The target was a CENP-V/GFA domain-containing protein from bacteria; the sequence may be one domain of it: MVASISGSIQGDECIESYFFCQHCGVYTVEVYWDMFSGDEKASVHGPVSKAEGDAQVELIGQCSRPWDKKCRCPAHLSYFGESLD
The binder was a 93-residue minibinder, and the design we started from was: GRFSIDEEEFVRRFERYFSSLNSNDESLKEIVRENKPLIIRIFYSVLREGGTGSAEVVEEAIERVIEAVAPTVSSLEIIKLRRFLRKMAKEVL

Modelled complex:
Amino acid sequence: MVASISGSIQGDECIESYFFCQHCGVYTVEVYWDMFSGDEKASVHGPVSKAEGDAQVELIGQCSRPWDKKCRCPAHLSYFGESLD
Amino acid sequence: GRFSIDEEEFVRRFERYFSSLNSNDESLKEIVRENKPLIIRIFYSVLREGGTGSAEVVEEAIERVIEAVAPTVSSLEIIKLRRFLRKMAKEVL
């Protein structure tokens, strides 16, 4: 796992984790939802190009508390946009 | 509970929500704008068929929309679209 960021969206926790495959030269992104109802859902997305994934990892790296779903720093707001609580 | 919102009301609420977005994410806005008739049609049909706006039916509607849009967008755009649809459903329903 290269980077991970957590956000609260309408009471649900969303965790998006970036994985880089050095052999393949691409990222995959694991999206985990912990819903207020108690339900959990996970999905895997990819391929994400090295350039696109690097940009997201760099943005996440601007946050000192990426694991904090309540963080509203500029990086969190840029990453999650209007979705962020 | 029975699903009581007709299609015209769903469209009105969807459009009100979408127009209220203040996000700088123009790529997400463009994806939603370009696929709006498809998104609305699929989402509403799943809600009506399910007979309720429950979390389970909403999740099915989201997955059906994602499947329909996926061939024309990137993986990061799908992630963003999923977040949009979840929040839209909670605001509109």
């Amino acid at each position: 796992m290269v980077a991970s960021i957590s956000g609260s969206i309408q009471g649900d926790e969303c965790i998006e984790s970036y994985f880089f495959c050095q052999h393949c030269g691409v990222y995959t992104v694991e999206v985990y939802w912990d819903m207020f109802s108690g339900d959990e859902k996970a999905s895997v997305h990819g391929p994400v190009s090295k350039a696109e994934g690097d940009a997201q990892v760099e943005l996440i790296g601007q946050c000192s508390r990426p694991w904090d779903k309540k963080c509203r720093c500029p990086a969190h707001l840029s990453y999650f946009g209007e979705s962020l609580d | 509970g029975r699903f009581s919102i007709d299609e015209e009301e769903f469209v009105r609420r969807f459009e009100r929500y979408f127009s209220s977005l203040n996000s700088n994410d123009e790529s997400l806005k463009e994806i939603v704008r370009e696929n709006k008739p498809l998104i609305i049609r699929i989402f509403y049909s799943v809600l009506r068929e399910g007979g309720t706006g429950s979390a389970e039916v909403v999740e099915e509607a989201i997955e059906r929309v994602i499947e329909a849009v996926a061939p024309t967008v990137s993986s990061l755009e799908i992630i963003k679209l999923r977040r949009f649809l979840r929040k839209m459903a909670k605001e509109v329903l």

The structures and the binding outcomes in these notes are both computed estimates, and only experiments could confirm them.

In the modelled complex, the binder laid its fourth helix across a group of target strands. Near the middle of that helix, binder I79 packed on target V29, V31 and H45, while binder L76 reached target V48, E52 and Q56. Further along, binder R83 packed on target I9, W33 and F80, formed a salt bridge with target E16, and made a side-chain H-bond to the backbone of target Y79. Binder K90 paired with target D12 near the helix end. From the third helix, binder E59 packed on target M35 and K41. A binder loop, residues 21 to 23, met target E82. The surface was therefore mixed: an apolar strand patch, an exposed tryptophan, and several acidic residues around them.

The first mutant carried R82K and R83A, both on helix 4. Binder R82 had only brushed target W33, S43 and H45, whereas R83 held the packing, salt bridge and H-bond described above. The mutant was a poorer predicted binder, and the starting design remained the current lead. The model gave no reliable placement for either new side chain, so new contacts could not be read. Alanine has no charge to offer target E16, which probably contributed, though R82K was not tested apart from it.

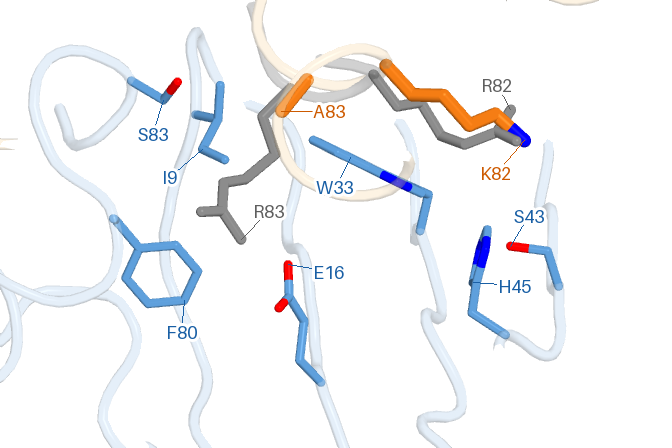
R83A and R82K with target residues I9, E16, W33, S43, H45, F80 and S83; the old side chains are gray, the new ones orange and the target's residues blue. In every panel, a dashed line is a polar contact in that particular model; the text counts only contacts that most of the models share.

Next came N22Y and S23Y in the binder loop. Both original residues made backbone H-bonds to target E82, and S23 also packed on it. Predicted binding was essentially unchanged, so the current lead stayed. Both tyrosines kept the backbone H-bonds and packed on target E82. The likely reason for the flat result is that the loop's main link runs through its backbone, which these mutations left in place.

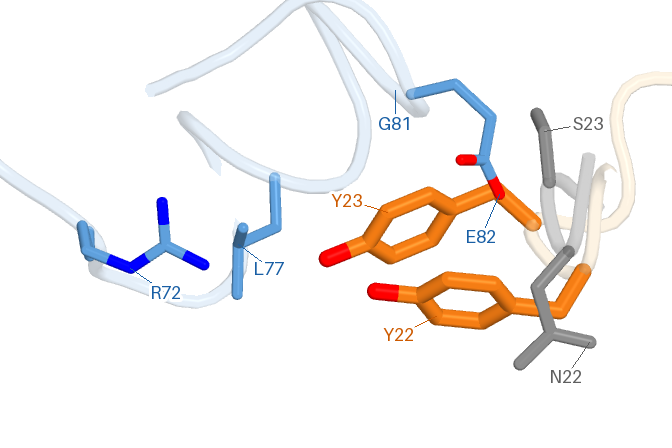
S23Y and N22Y in the binder loop, with target residues R72, L77, G81 and E82.

The following mutant paired N22K in the loop with R82Q on helix 4. Binder N22 had its backbone H-bond to target E82; R82 had only loose contact with target W33, S43 and H45. This mutant was superior by the score and became the current lead. K22 kept the backbone H-bond and now packed on target E82, where a positive charge suits a negative one. Q82 formed an H-bond to target W33. Either change could have helped; the pair does not say which.

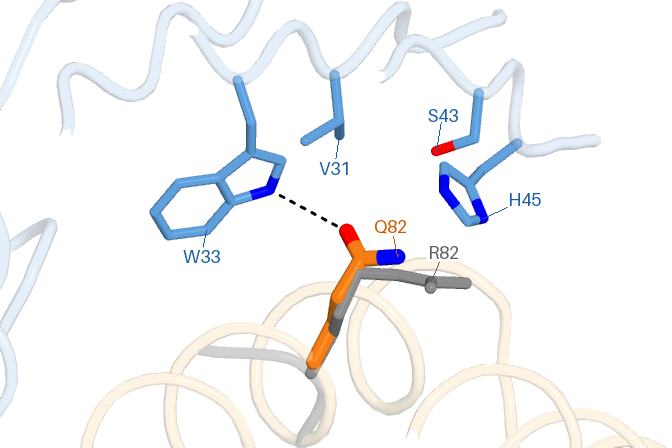
R82Q on helix 4, with target residues V31, W33, S43 and H45.

S19D and E91R were then added to that lead. Binder S19, on helix 1, had no steady contact with the target, while E91, near the end of helix 4, made an H-bond to target Q10. The modelled interaction got stronger, and this mutant became the current lead. R91 packed on target Q10, D19 still touched nothing steadily, and S23 lost both its backbone H-bond to target E82 and its packing there. One plausible gain was the removal of a negative charge from a region that includes target D12, but the share owed to S19D is unknown.

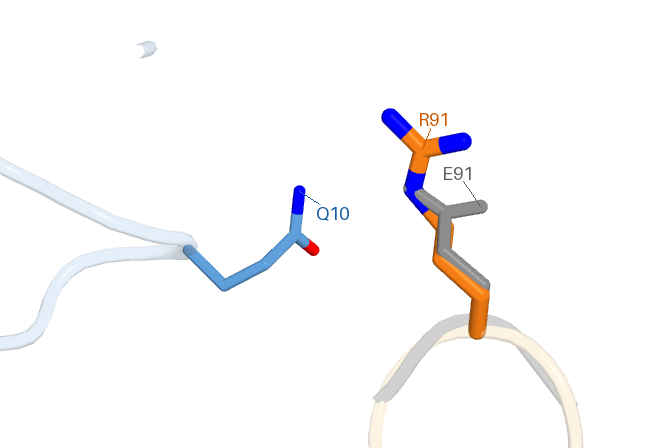
E91R near the end of helix 4, with target residue Q10.

R83T and F84Y followed, side by side on helix 4. R83 still had its full set of contacts with target I9, E16, W33, Y79 and F80; F84 only grazed target S83. The pair was predicted to be deleterious, and the current lead was kept. T83 packed on target I9 and W33 but lost F80, the salt bridge with E16 and the H-bond to the Y79 backbone. Binder K80 picked up an H-bond to that same backbone, while Q82 lost its H-bond to target W33. Threonine is short and uncharged, which probably explains much of the loss; Y84 grazed S83 just as F84 had.

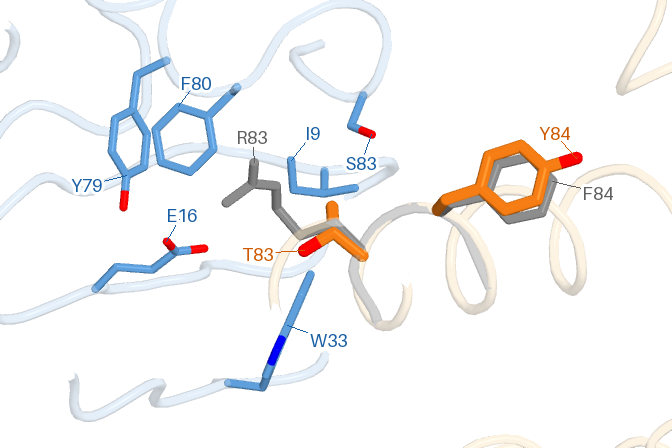
R83T and F84Y, with target residues I9, E16, W33, Y79, F80 and S83.

The next mutant combined Q82H with K90L. Binder Q82 made an H-bond to target W33. K90 packed on target Q10, made a side-chain H-bond to its backbone, and formed a salt bridge with target D12. By the score this was inferior to the current lead, which did not change. H82 barely met W33, and L90 kept only the packing on Q10. New salt bridges appeared elsewhere, from binder E63 to target K41, R86 to D12 and K87 to D85, yet they did not rescue the prediction. Leucine cannot answer the charge of D12, a probable part of the cost.

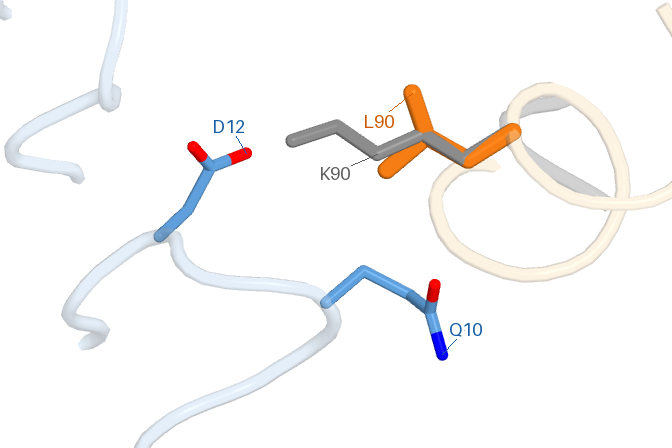
K90L on helix 4, with target residues Q10 and D12.

I78M and R83K came next. Binder I78 lightly touched target H45, and R83 had its usual packing, salt bridge and H-bond. Predicted binding was reduced, so the current lead held. K83 retained the packing on target I9, W33 and F80 and the salt bridge with E16, but not the H-bond to the Y79 backbone. Q82 also lost its H-bond to W33. Keeping the positive charge was evidently not enough in this pair; the missing H-bond is a possible reason, with I78M unresolved because M78 touched H45 as lightly as before.

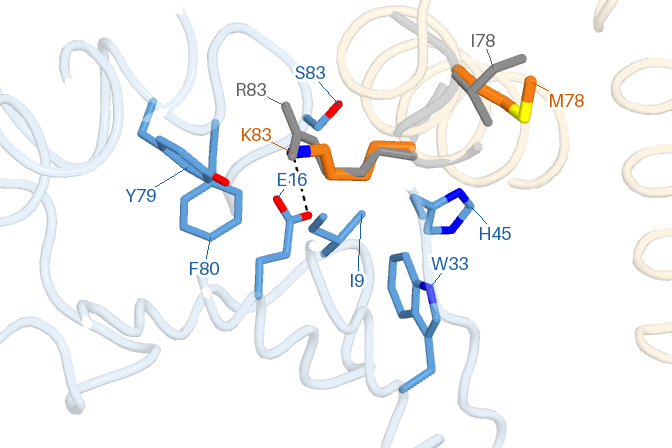
R83K and I78M, with target residues I9, E16, W33, H45, Y79, F80 and S83.

F84W was tried together with K90E. F84 skimmed target S83; K90 had its salt bridge with target D12 and its two kinds of contact with Q10. The mutant was a poorer predicted binder, and the current lead stayed in place. W84 did no more than F84 had. E90 still packed on Q10 but lost the H-bond and the salt bridge, despite new salt bridges from binder E63 to target K41 and K87 to D85. A negative side chain near negative D12 should be unfavorable, which fits the drop.

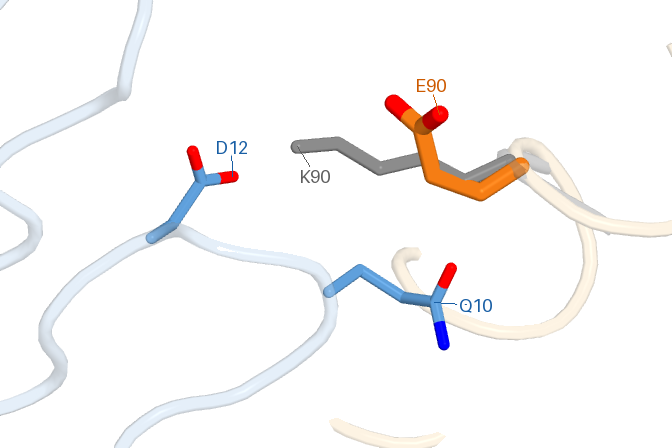
K90E on helix 4, with target residues Q10 and D12.

The next pair was L21T in the loop and I79W on helix 4. L21 packed on target E82, and I79 on target V29, V31 and H45. The modelled interaction got much weaker, and the current lead was retained. Neither new residue had a dependable placement, so the contacts could not explain the fall. Tryptophan's bulk may have been too much where isoleucine had packed, but L21T was changed at the same time.

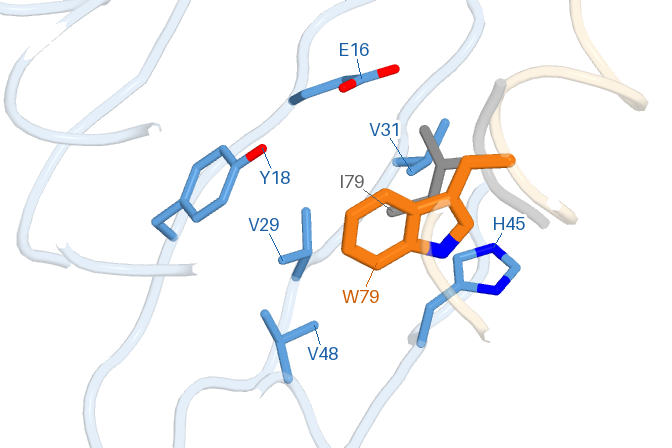
I79W on helix 4, with target residues E16, Y18, V29, V31, H45 and V48.

L76G and Q82M were tested next. In the current lead, L76 packed on target Y18, V48 and Q56, and Q82 made its H-bond to target W33. This pair was predicted to be strongly deleterious, leaving the current lead unchanged. G76 had only a faint touch on target E52. M82 packed on H45 in place of the H-bond to W33, and binder E63 gained a salt bridge with target K41. Glycine has no side chain to fill leucine's place, a likely major loss, though Q82M may have added to it.

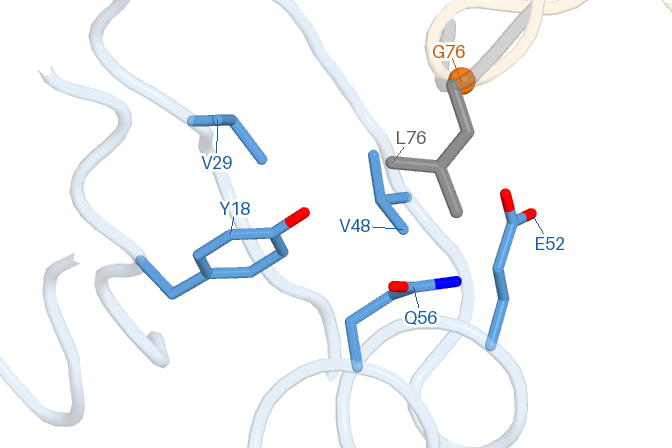
L76G on helix 4, with target residues Y18, V29, V48, E52 and Q56.

Then came Q82E and R83M. Q82 had the H-bond to target W33; R83 had its packing, its salt bridge with target E16 and its H-bond to the Y79 backbone. By the score the result was inferior, and the current lead stood. E82 kept the H-bond and also packed on W33. M83 kept the packing on target I9, W33 and F80 but neither polar contact, while binder E59 gained a salt bridge with target K41. The lost positive charge opposite E16 is a reasonable explanation, with any effect of Q82E left open.

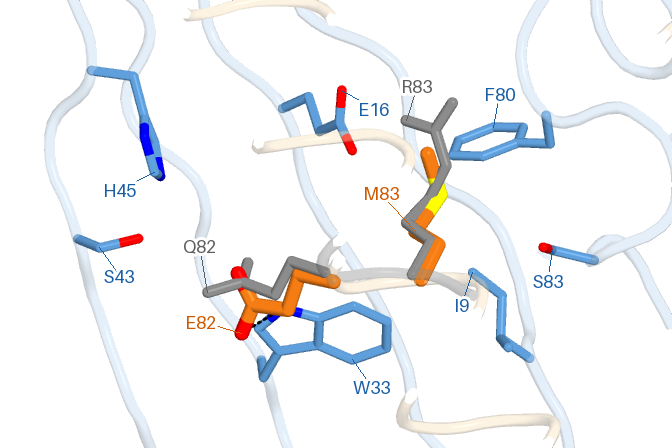
R83M and Q82E, with target residues I9, E16, W33, S43, H45, F80 and S83.

K87Q and R91A were paired next, both late in helix 4. K87 packed on target I9, Q10 and S83 and made a side-chain H-bond to the backbone of E82; R91 packed on target Q10. The outcome was predicted to be neutral, so the current lead was not replaced. Q87 kept the same packing and made an H-bond to S83 instead, while A91 had no steady contact. S23 regained its backbone H-bond to target E82, Q82 switched its H-bond from W33 to S43, and R83 lost its H-bond to the Y79 backbone. Glutamine is polar enough to keep an H-bond here, which may be why little changed.

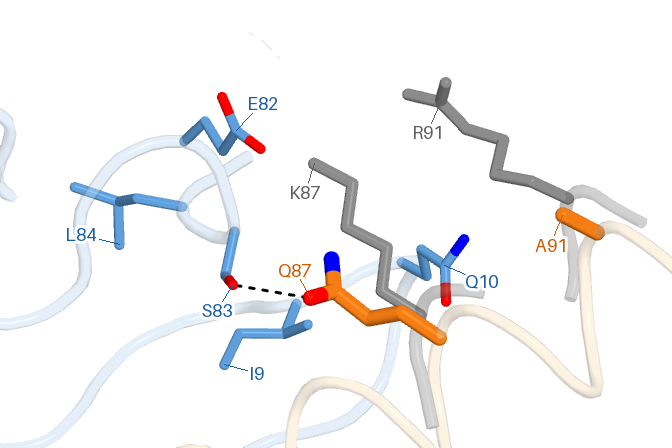
K87Q and R91A, with target residues I9, Q10, E82, S83 and L84.

The next mutant brought E59M on helix 3 and R86Y on helix 4. E59 packed on target M35 and K41, and R86 on target W33. This was a better predicted binder and became the current lead. M59 packed on target W33, M35 and K41. Y86 packed on D12, W33 and M35 and made an H-bond to D12. Some contacts went: Q82's H-bond to W33, R83's packing on W33, and K90's H-bond to the Q10 backbone. Apolar and aromatic surface against W33 and M35 probably outweighed them, though the pair does not divide the credit.

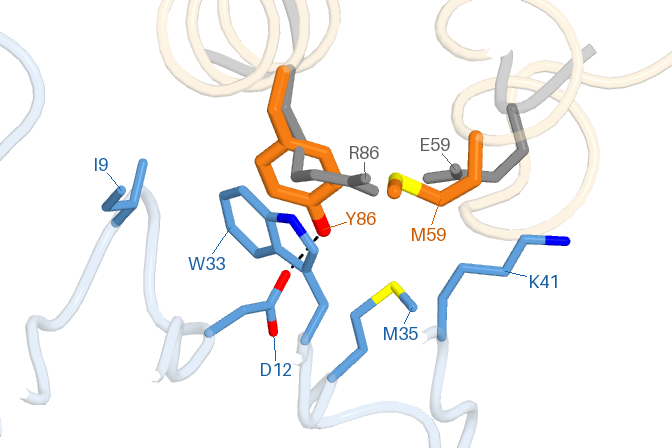
R86Y and E59M, with target residues I9, D12, W33, M35 and K41.

E67A and I79V were then introduced. Binder E67, on helix 3, had no steady target contact; I79 still packed on target V29, V31 and H45. Predicted binding was greatly reduced, and the current lead remained. The model could not place either new residue reliably, so the contacts leave the size of the drop unexplained. Valine is smaller than isoleucine and may fill the apolar patch less well.

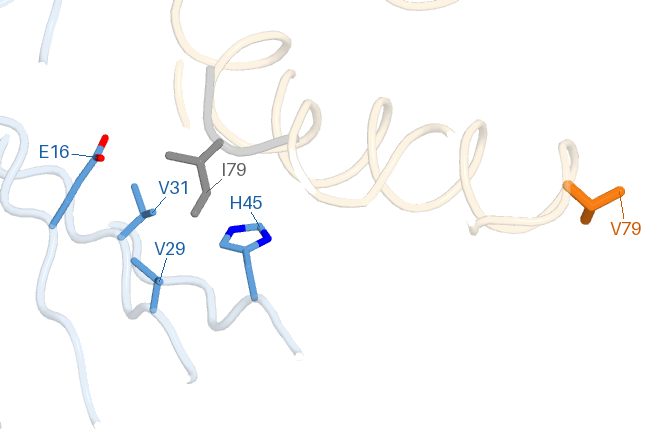
I79V laid onto the earlier design's pose, with target residues E16, V29, V31 and H45.

Q82K and Y86F followed on helix 4. Q82 now only brushed target V31, W33, S43 and H45, while Y86 had its H-bond to target D12 and its packing on D12, W33 and M35. The pair was far inferior by the score, and the current lead was kept. K82 made an H-bond to S43. F86 still packed on W33 but lost its contacts with D12 and M35, and L76 no longer packed on target Q56. Without its hydroxyl, the ring could not make the H-bond to D12, a likely contributor; Q82K may have added to the loss.

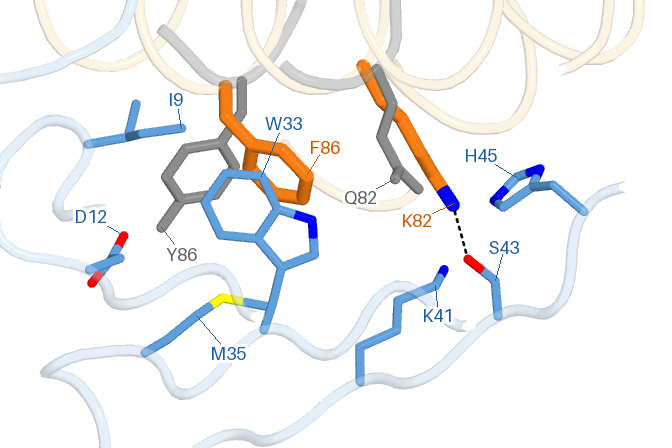
Y86F and Q82K, with target residues I9, D12, W33, M35, K41, S43 and H45.

Y17K and Q82L were next. Y17, on helix 1, had no steady target contact, and Q82 had its light touches on target V31, W33, S43 and H45. The modelled interaction got weaker, so the current lead stayed. L82 packed on V31, I78 gained packing on H45, and K87 lost its packing on S83. K17 remained without steady contact. Leucine gives up glutamine's polarity beside S43 and H45, which may matter, but the contacts do not settle it.

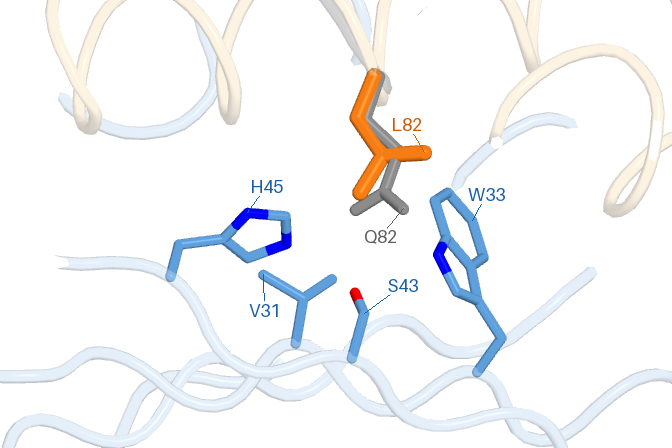
Q82L on helix 4, with target residues V31, W33, S43 and H45.

The last mutant held R83W and F84R. In the current lead, R83 packed on target I9, E16 and F80, with the salt bridge to E16 and the H-bond to the Y79 backbone; F84 only grazed S83. The mutant was a far poorer predicted binder, and the current lead stood. W83 packed on I9, E16, Y79, F80 and S83 and made an H-bond to E16, R84 skimmed E82 and S83, and Q82 regained its H-bond to W33. More contacts did not mean a better prediction. Tryptophan lacks arginine's positive charge, a probable cost beside E16.

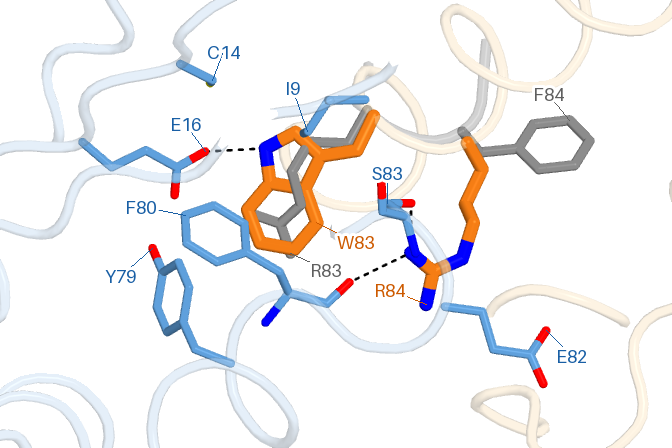
R83W and F84R, with target residues I9, C14, E16, Y79, F80, E82 and S83.

The best design overall was therefore the lead that carried S19D, N22K, E59M, R82Q, R86Y and E91R, predicted to be far better than the starting design: GRFSIDEEEFVRRFERYFDSLKSNDESLKEIVRENKPLIIRIFYSVLREGGTGSAEVVMEAIERVIEAVAPTVSSLEIIKLQRFLYKMAKRVL

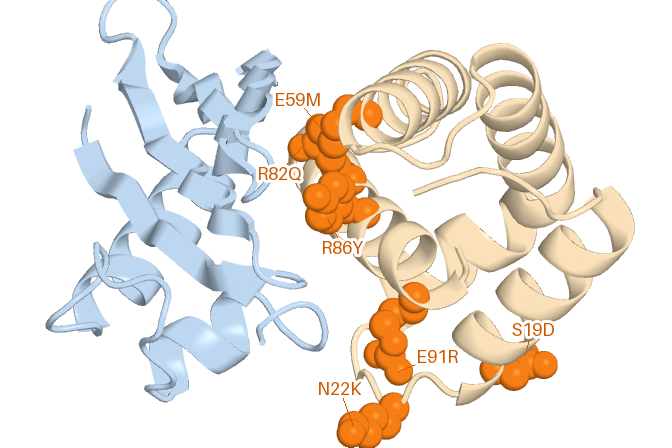
The whole final complex, with the target in pale blue, the binder in pale orange and the side chains that differ from the start as orange spheres.

Taken together, the predictions favored a binder helix that matches both the apolar strands and the acidic residues around them. Binder position 83 favored arginine: alanine, threonine, lysine, methionine and tryptophan all appeared in poorer predicted mutants, even when packing or the salt bridge with target E16 survived. Position 90 favored lysine opposite target D12, and leucine or glutamate there is best avoided. Position 79 favored isoleucine against target V29, V31 and H45, since mutants with the larger tryptophan or the smaller valine both fell sharply. Position 76 called for an apolar side chain with leucine's reach, not glycine.

Around target W33 and M35, the predictions favored methionine at 59 and tyrosine at 86, with tyrosine's hydroxyl probably useful near D12. Glutamine was the best-supported choice at 82, although every substitution there came with another mutation. In the loop, lysine at 22 suited target E82, while tyrosine was tolerated. Position 87 accepted lysine or glutamine in the pair tested. At 91 arginine served well, but alanine in that same pair cost nothing clear, so avoiding a negative charge may matter more than arginine itself. The effects of positions 17, 19, 21, 67, 78 and 84 remain unresolved, because none was changed alone.